# Nanobody design against a Rhodoblastus host nuclease inhibitor protein

The target was a host nuclease inhibitor protein from Rhodoblastus, possibly a single domain of it.

Target sequence: MSFIAYADRTGVIGFAKKCPAGALPIARHADLERLKSQVSALARVGHDNKTLLVPGVPEAENSDQAVDAMVNFTNRVSARLQEASR

Starting nanobody (VHH, 113 residues): DVQLQASGGGSVQAGGSLRLSCVASQNIDDFLFMGWYRQVPGSQRERVALIWDDSINYAGSVEGRFTISRDNAKNSIYLQMNNLKPEDSAVYYCRANLFGDYWGQGTQVTVSS

Predicted starting complex, target first:
């Protein structure tokens, strides 16, 4: 069994067993708590001190900038997960 | 180790069409997403299109003219490029994400006025 971290179009990060339609998959991992830990280390926390946001998406001026920020985030999470598995 | 091989580049006149192909060395169902990027000398690679599951994303500059598609049986993705413009001239790279980024060697697209 594995879990997916995903980002919706506004950059809000969620975790589920399947990537919701329309959301960009960020990373997959068998251990949900490990996945949450590694994603949270790179995410921005919203004003409610609860919502996880992809850095750069709130500042994006258009959808191209937002998607590029989200893809860059997936790269950073992937690298962090690889390092943690050593 | 994932290997990606892109092909289908060439020279065309403005308004013409080309179709790019990218074949992966393993089952593409394993990737989080795949896509196409392009690069003009002196610039960073820019996103052209992404595909994952039933979802597709296009850069604004190509939406309506380019179509990305996937054939899981052939471990391939494609980029149909219609109504090509000189500004589409670039080296086009296939990308896949699994536990990191994998890139193909690239294929040159040149669009003449």
């Amino acid at each position: 069994m594995s879990f997916i971290a995903y980002a919706d179009r506004t950059g809000v990060i969620g975790f589920a067993k399947k990537c919701p339609a329309g959301a960009l998959p960020i990373a997959r991992h068998a251990d949900l708590e490990r996945l949450k830990s590694q994603v949270s280390a790179l995410a921005r926390v919203g004003h409610d001190n609860k919502t996880l946001l992809v850095p750069g998406v709130p500042e994006a001026e258009n959808s191209d900038q937002a998607v590029d920020a989200m893809v860059n985030f997936t790269n950073r999470v992937s690298a962090r997960l690889q390092e943690a598995s050593r | 180790d994932v290997q990606l091989q892109a092909s289908g580049g060439g020279s065309v006149q403005a308004g013409g069409s080309l179709r790019l192909s990218c074949v992966a060395s393993q089952n593409i169902d394993d990737f989080l997403f795949m896509g196409w990027y392009r690069q003009v000398p002196g610039s960073q690679r820019e996103r052209v299109a992404l595909i994952w599951d039933d979802s597709i994303n296009y850069a604004g500059s190509v939406e309506g003219r380019f179509t990305i598609s996937r054939d899981n049986a052939k471990n391939s993705i494609y980029l149909q490029m219609n109504n090509l413009k000189p500004e589409d001239s670039a080296v086009y790279y296939c990308r896949a994400n699994l536990f990191g980024d994998y890139w193909g060697q690239g294929t040159q697209v040149t669009v003449s006025s």

The target site comprised a strand running from Leu24 to Arg28, loop residues Cys19 and Ala23, and a helical surface from Asp64 to Gln82. Numbering is sequential along each chain and follows no antibody scheme. All structures and binding outcomes were computed, not measured.

## 1. F31L and D53G

Neither binder residue, Phe31 in CDR1 or Asp53 in CDR2, made steady contact with the target. The variant greatly underperformed the starting design in silico.

Leu31 grazed target Arg28, and Gly53 had no steady partner. Binder Asn97 gained a hydrogen bond to target Ser78, while binder Phe99 traded its backbone hydrogen bond to Gln82 for packing against Arg28. The mutations may have acted indirectly, through loop shape.

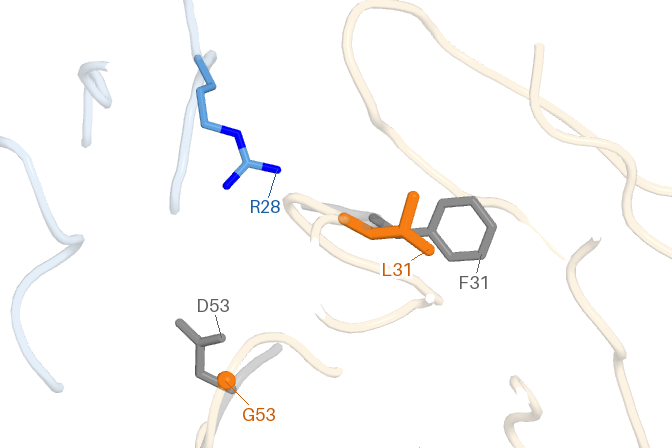
F31L and D53G with target Arg28, showing old side chains in gray, new ones in orange and target residues in blue. In every panel, a dashed line is a polar contact in that particular model; the description keeps to bonds found in a majority of the models.

## 2. W52R and D53G

Binder Trp52 in CDR2 lay against target Leu24 and Pro25 and hydrogen-bonded to the Ala23 backbone, while its neighbor Asp53 had no steady contact. The calculation strongly disfavored this variant against the starting design.

No reliable pose emerged. Losing a broad aromatic ring while adding a flexible glycine may have loosened CDR2.

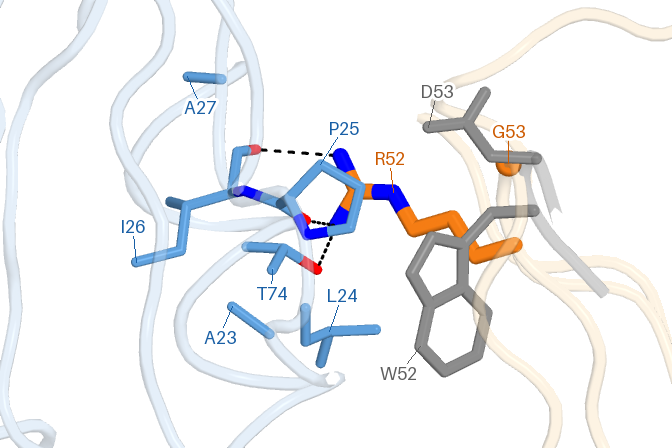
W52R and D53G with target Ala23 through Ala27 and Thr74.

## 3. F31L and W52R

These mutations replaced binder Phe31, which lacked a steady partner, and Trp52, which covered target Leu24 and Pro25. The variant was predicted to bind far more weakly than the starting design.

Its placement was uncertain, so contacts could not explain the result.

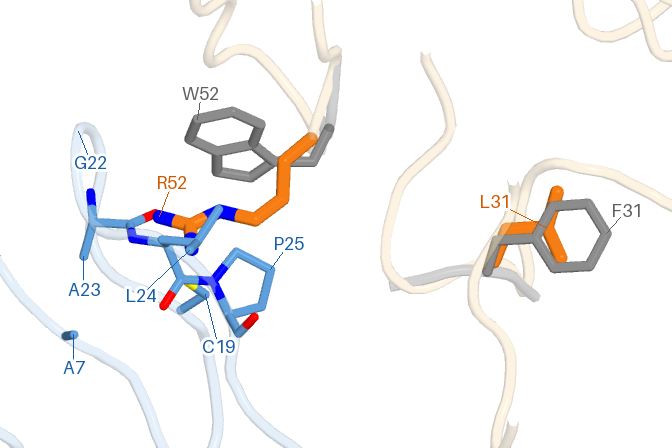
F31L and W52R laid onto the earlier pose, with target Cys19, Ala23, Leu24 and Pro25.

## 4. F33Y and W52R

Binder Phe33 in CDR1 only brushed target Pro25, Val71 and Thr74, while Trp52 engaged target Ala23 through Pro25. The variant greatly outperformed the starting design in silico and became the incumbent, carrying both mutations forward.

Tyr33 packed against target Val71, Thr74 and Asn75 and hydrogen-bonded to Asn75. Arg52 lay along target Leu24 and Val67. Binder Asp30 gained packing with target Arg28, and binder Leu32 with Ile26 and Thr74, although hydrogen bonds from binder Gly60 to Asp64 and binder Arg95 to Asn75 disappeared. Tyrosine plausibly suited this partly hydrophobic, partly polar helix, but neither mutation could be credited alone.

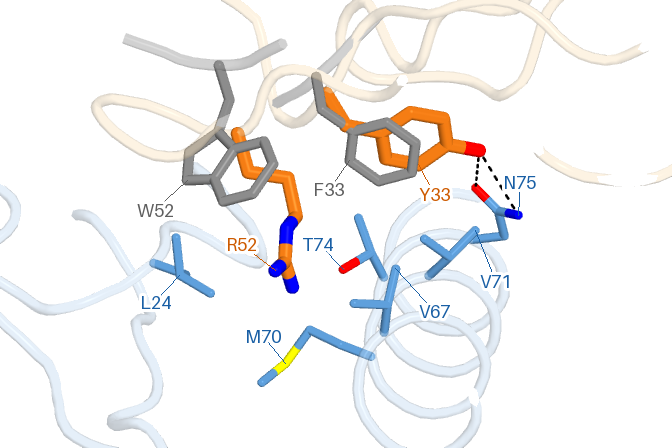
F33Y and W52R, with the old binder laid onto the new pose, beside target Leu24, Val67, Val71, Thr74 and Asn75.

## 5. Y33L and S55E

Binder Tyr33 contacted target Val71, Thr74 and Asn75, and Ser55 in CDR2 grazed target Leu24. By the model, the variant was much less likely to bind than the incumbent.

It could not be placed reliably. Leucine lacked tyrosine's ring and hydroxyl, and glutamate may have put an unwelcome charge beside hydrophobic Leu24.

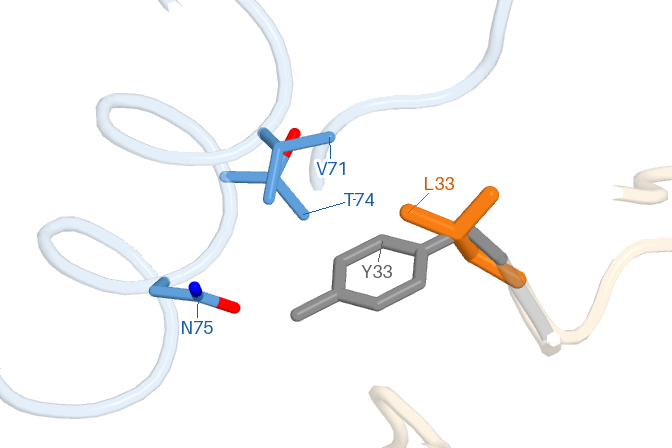
Y33L laid onto the earlier pose, with target Val71, Thr74 and Asn75.

## 6. D101T and Y102L

In the binder's CDR3, Asp101 packed against and hydrogen-bonded to target Asn75, while Tyr102 hydrogen-bonded to target Gln82. The pair was strongly disfavored by the calculation.

No dependable structure resulted, but disruption of these polar links to the helix was a plausible cause.

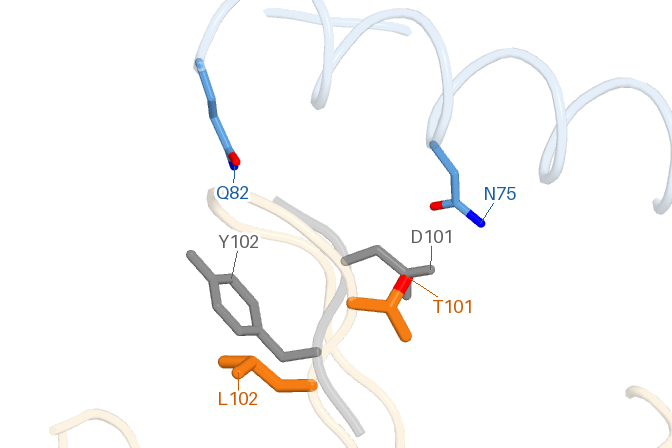
D101T and Y102L with target Asn75 and Gln82.

## 7. F31L and D101R

Binder Phe31 still had no steady contact, whereas Asp101 held target Asn75. Predicted binding was far weaker than the incumbent's.

The pose was unresolved. A long, positive arginine probably could not replace aspartate as a hydrogen-bond acceptor, though F31L may also have contributed.

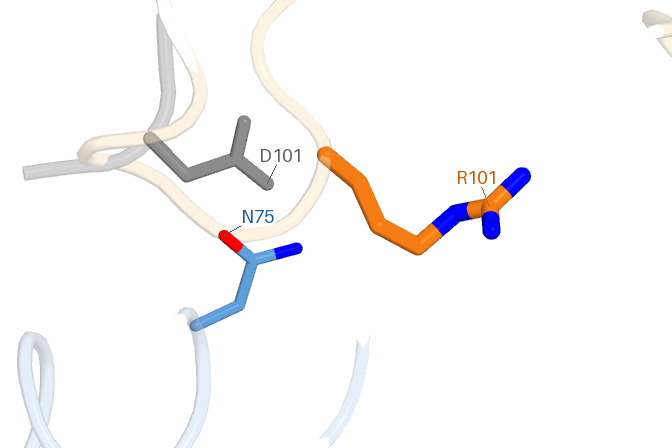
D101R laid onto the earlier pose, with target Asn75.

## 8. D30G and R95A

Binder Asp30 in CDR1 packed against target Arg28 and formed a salt bridge with it, while Arg95 in CDR3 lightly touched target Val71 and Asn75. In silico, the variant underperformed by a wide margin.

The model offered no trustworthy pose. Removing the charge partner of Arg28 may have mattered, as may losing support at the base of CDR3.

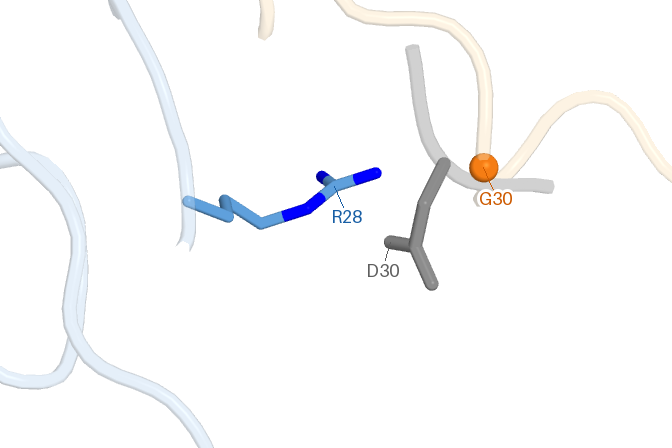
D30G with target Arg28.

## 9. N57F and F99Q

Binder Asn57 in CDR2 rested against target Val67. Phe99 in CDR3 leaned on target Arg28 and used its backbone to hydrogen-bond to Gln82. The variant was predicted to bind more tightly, and both mutations entered the incumbent.

Phe57 reached target Leu24 as well as Val67, while Gln99 kept the backbone bond but lost the Arg28 packing. Binder Arg52 left Val67 and gained hydrogen bonds to target Thr74 and the Pro25 backbone. The new ring may have covered the hydrophobic patch better, freeing Arg52 for polar contacts, although its effect was not separated from that of F99Q.

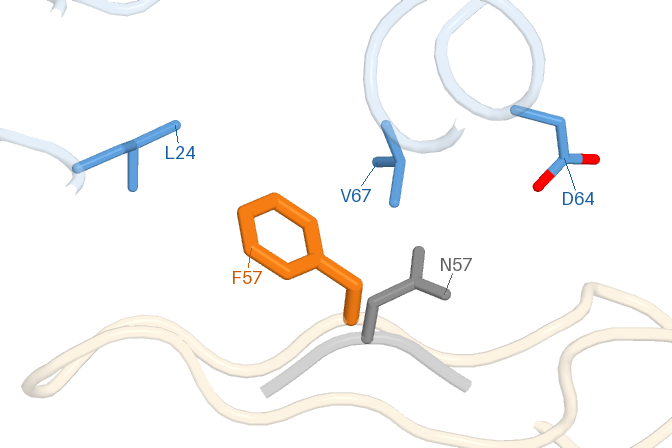
N57F with target Leu24, Asp64 and Val67.

## 10. D53R and F57P

Binder Asp53 now sat against target Pro25, and Phe57 spanned target Leu24 and Val67. The calculation heavily disfavored the variant relative to the new incumbent.

Its contacts could not be assigned. Proline may have distorted the backbone and uncovered the patch, while arginine reversed the charge at position 53.

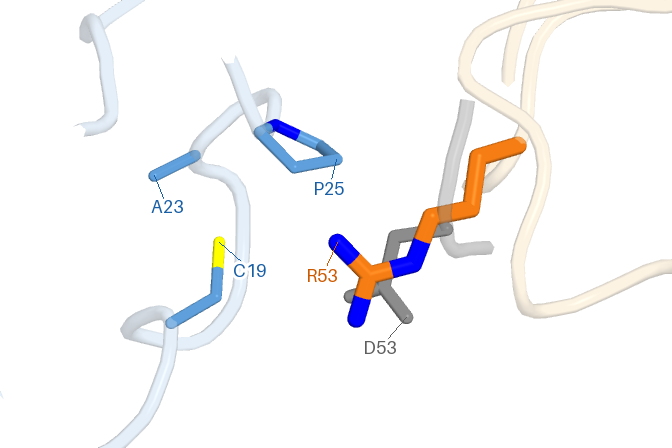
D53R with target Cys19, Ala23 and Pro25.

## 11. Y33F and R52F

Besides their packing, binder Tyr33 hydrogen-bonded to target Asn75, and binder Arg52 to target Thr74 and the Pro25 backbone. The model rated the variant far less likely to bind.

Phe33 retained only packing with target Thr74, and Phe52 lay against target Leu24 and Pro25. Neither side chain could form the earlier hydrogen bonds, suggesting that hydrophobic contact did not make up for them.

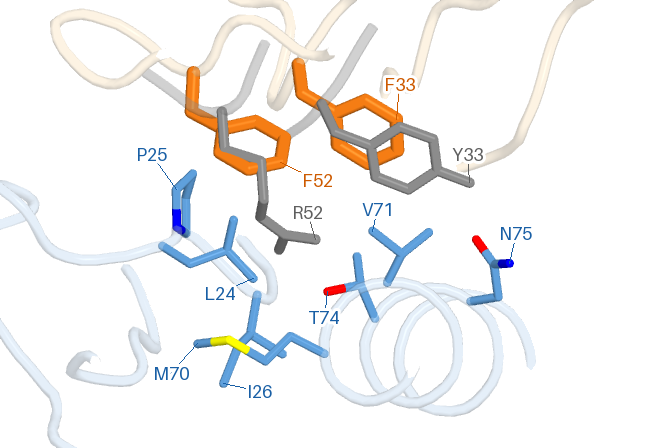
Y33F and R52F with target Leu24, Pro25, Val71, Thr74 and Asn75.

## 12. Y33F and F57N

Binder Tyr33 engaged target Val71, Thr74 and Asn75, while Phe57 covered target Leu24 and Val67. This variant underperformed the incumbent in silico.

Phe33 kept the packing but lacked the hydrogen bond to Asn75, and Asn57 reached only Val67. Binder Arg52 returned to Val67, giving up its bonds to target Pro25 and Thr74. Lost polar contacts and reduced coverage of Leu24 may both have contributed.

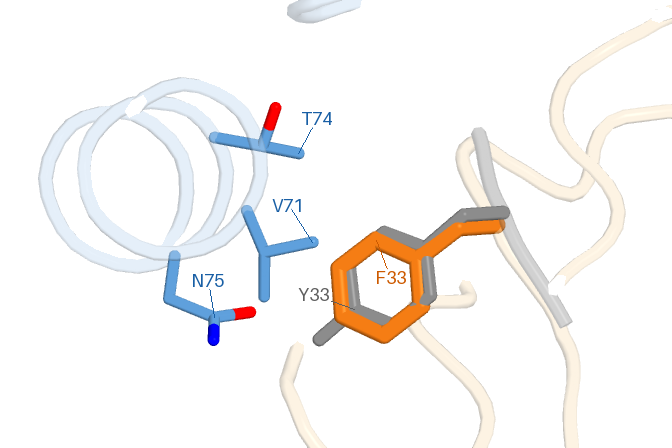
Y33F with target Val71, Thr74 and Asn75.

## 13. D30E and G100N

Binder Asp30 met target Arg28 through packing and a backbone hydrogen bond, and Gly100 in CDR3 skimmed target Ser78 and Gln82. The variant was predicted to bind much more weakly.

No convincing pose was found. Glutamate preserved the charge, so its extra length, or the loss of glycine's backbone freedom, may have been responsible.

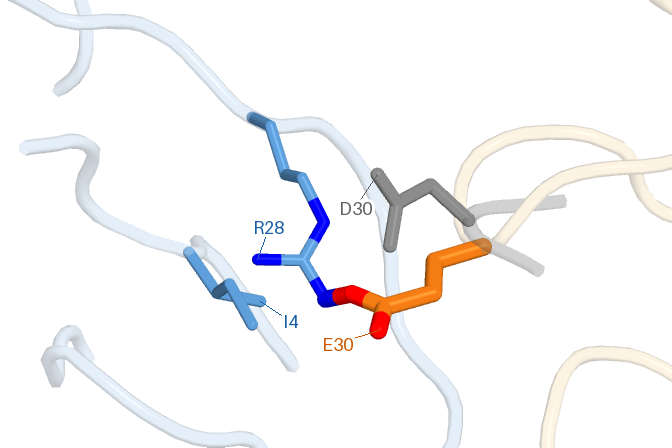
D30E with target Ile4 and Arg28.

## 14. F57L and G100R

Binder Phe57 rested on target Leu24 and Val67, while Gly100 made glancing contact with target Ser78 and Gln82. The calculation strongly favored the incumbent over this variant.

The binding geometry remained uncertain. Leucine may have covered less of the patch, and arginine may have crowded CDR3.

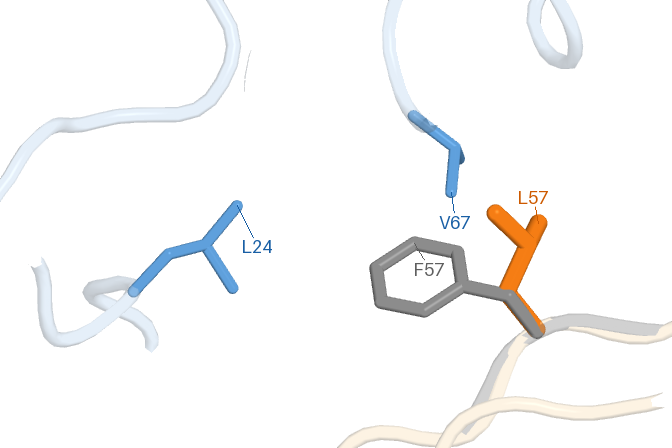
F57L laid onto the earlier pose, with target Leu24 and Val67.

## 15. I56P and F57N

Binder Ile56 in CDR2 had no steady contact, while its neighbor Phe57 bridged target Leu24 and Val67. Binding was far less likely, by the model.

Pro56 likewise lacked a partner, Asn57 touched only Val67, and binder Asp53 lost its packing against target Pro25. Proline may have bent CDR2, compounding the loss of the ring.

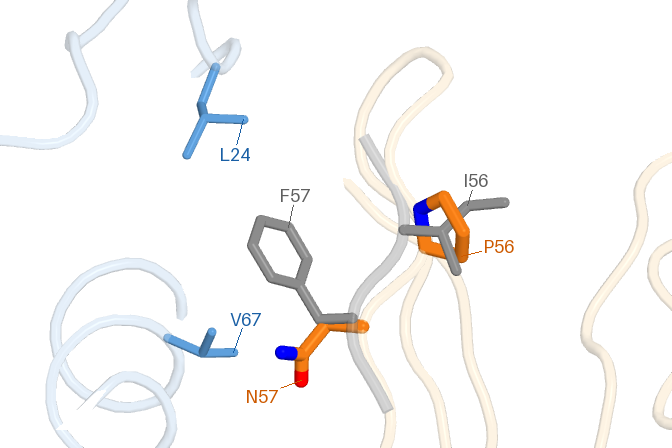
I56P and F57N with target Leu24 and Val67.

## 16. N97S and D101S

In the binder's CDR3, Asn97 hydrogen-bonded to target Asn75 and Ser78, and Asp101 also bonded to Asn75. The variant greatly underperformed the incumbent in silico.

It had no reliable placement. The serines, although polar, may have been too short to preserve this network.

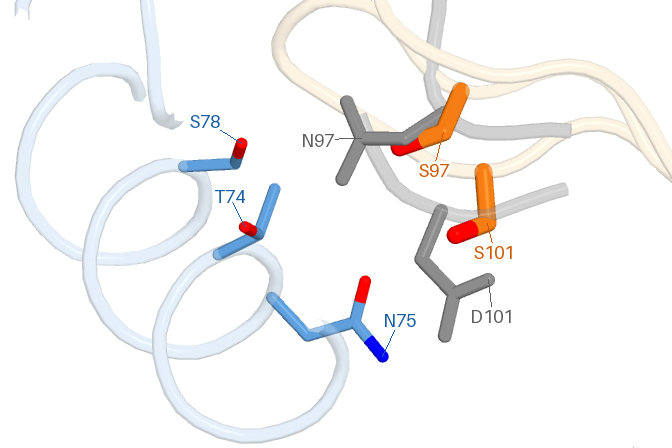
N97S and D101S with target Thr74, Asn75 and Ser78.

## Final design and target preferences

The best design was variant 9, carrying F33Y, W52R, N57F and F99Q. It had a confidently modelled interface and was predicted to bind far more tightly than the starting design.

Final sequence: DVQLQASGGGSVQAGGSLRLSCVASQNIDDFLYMGWYRQVPGSQRERVALIRDDSIFYAGSVEGRFTISRDNAKNSIYLQMNNLKPEDSAVYYCRANLQGDYWGQGTQVTVSS

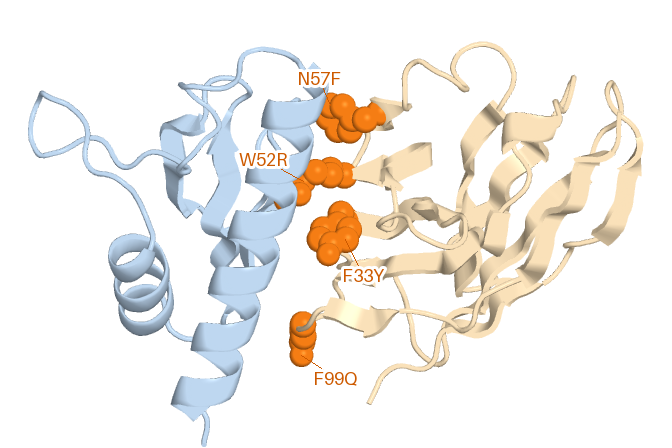
The final complex, with the target pale blue, the binder pale orange and side chains that differ from the start as orange spheres.

The predictions favored a binder that joined the target's strand and helix through both packing and hydrogen bonds. At the center, they favored a hydroxyl-bearing aromatic at binder position 33 against target Val71, Thr74 and Asn75, a long hydrogen-bond donor at 52 reaching Thr74 and the Pro25 backbone, and a hydrophobic ring at 57 over Leu24 and Val67.

Around these, polar binder residues Asn97 and Asp101 held target Asn75, binder Asp30 met Arg28, and position 99 reached Gln82 through its backbone. Two binder residues were never varied: hydrophobic Leu32 lay along the target strand, and positively charged framework Arg47 formed salt bridges with target Asp64 and Asp68.

The predictions disfavored variants that removed the Tyr33 hydroxyl or Phe57 ring, altered the polar CDR3 contacts, replaced binder Asp30, Phe31, Asp53 or Gly100, or put proline at 56 or 57. Because every variant changed a pair of residues, these preferences for individual positions remained inferences.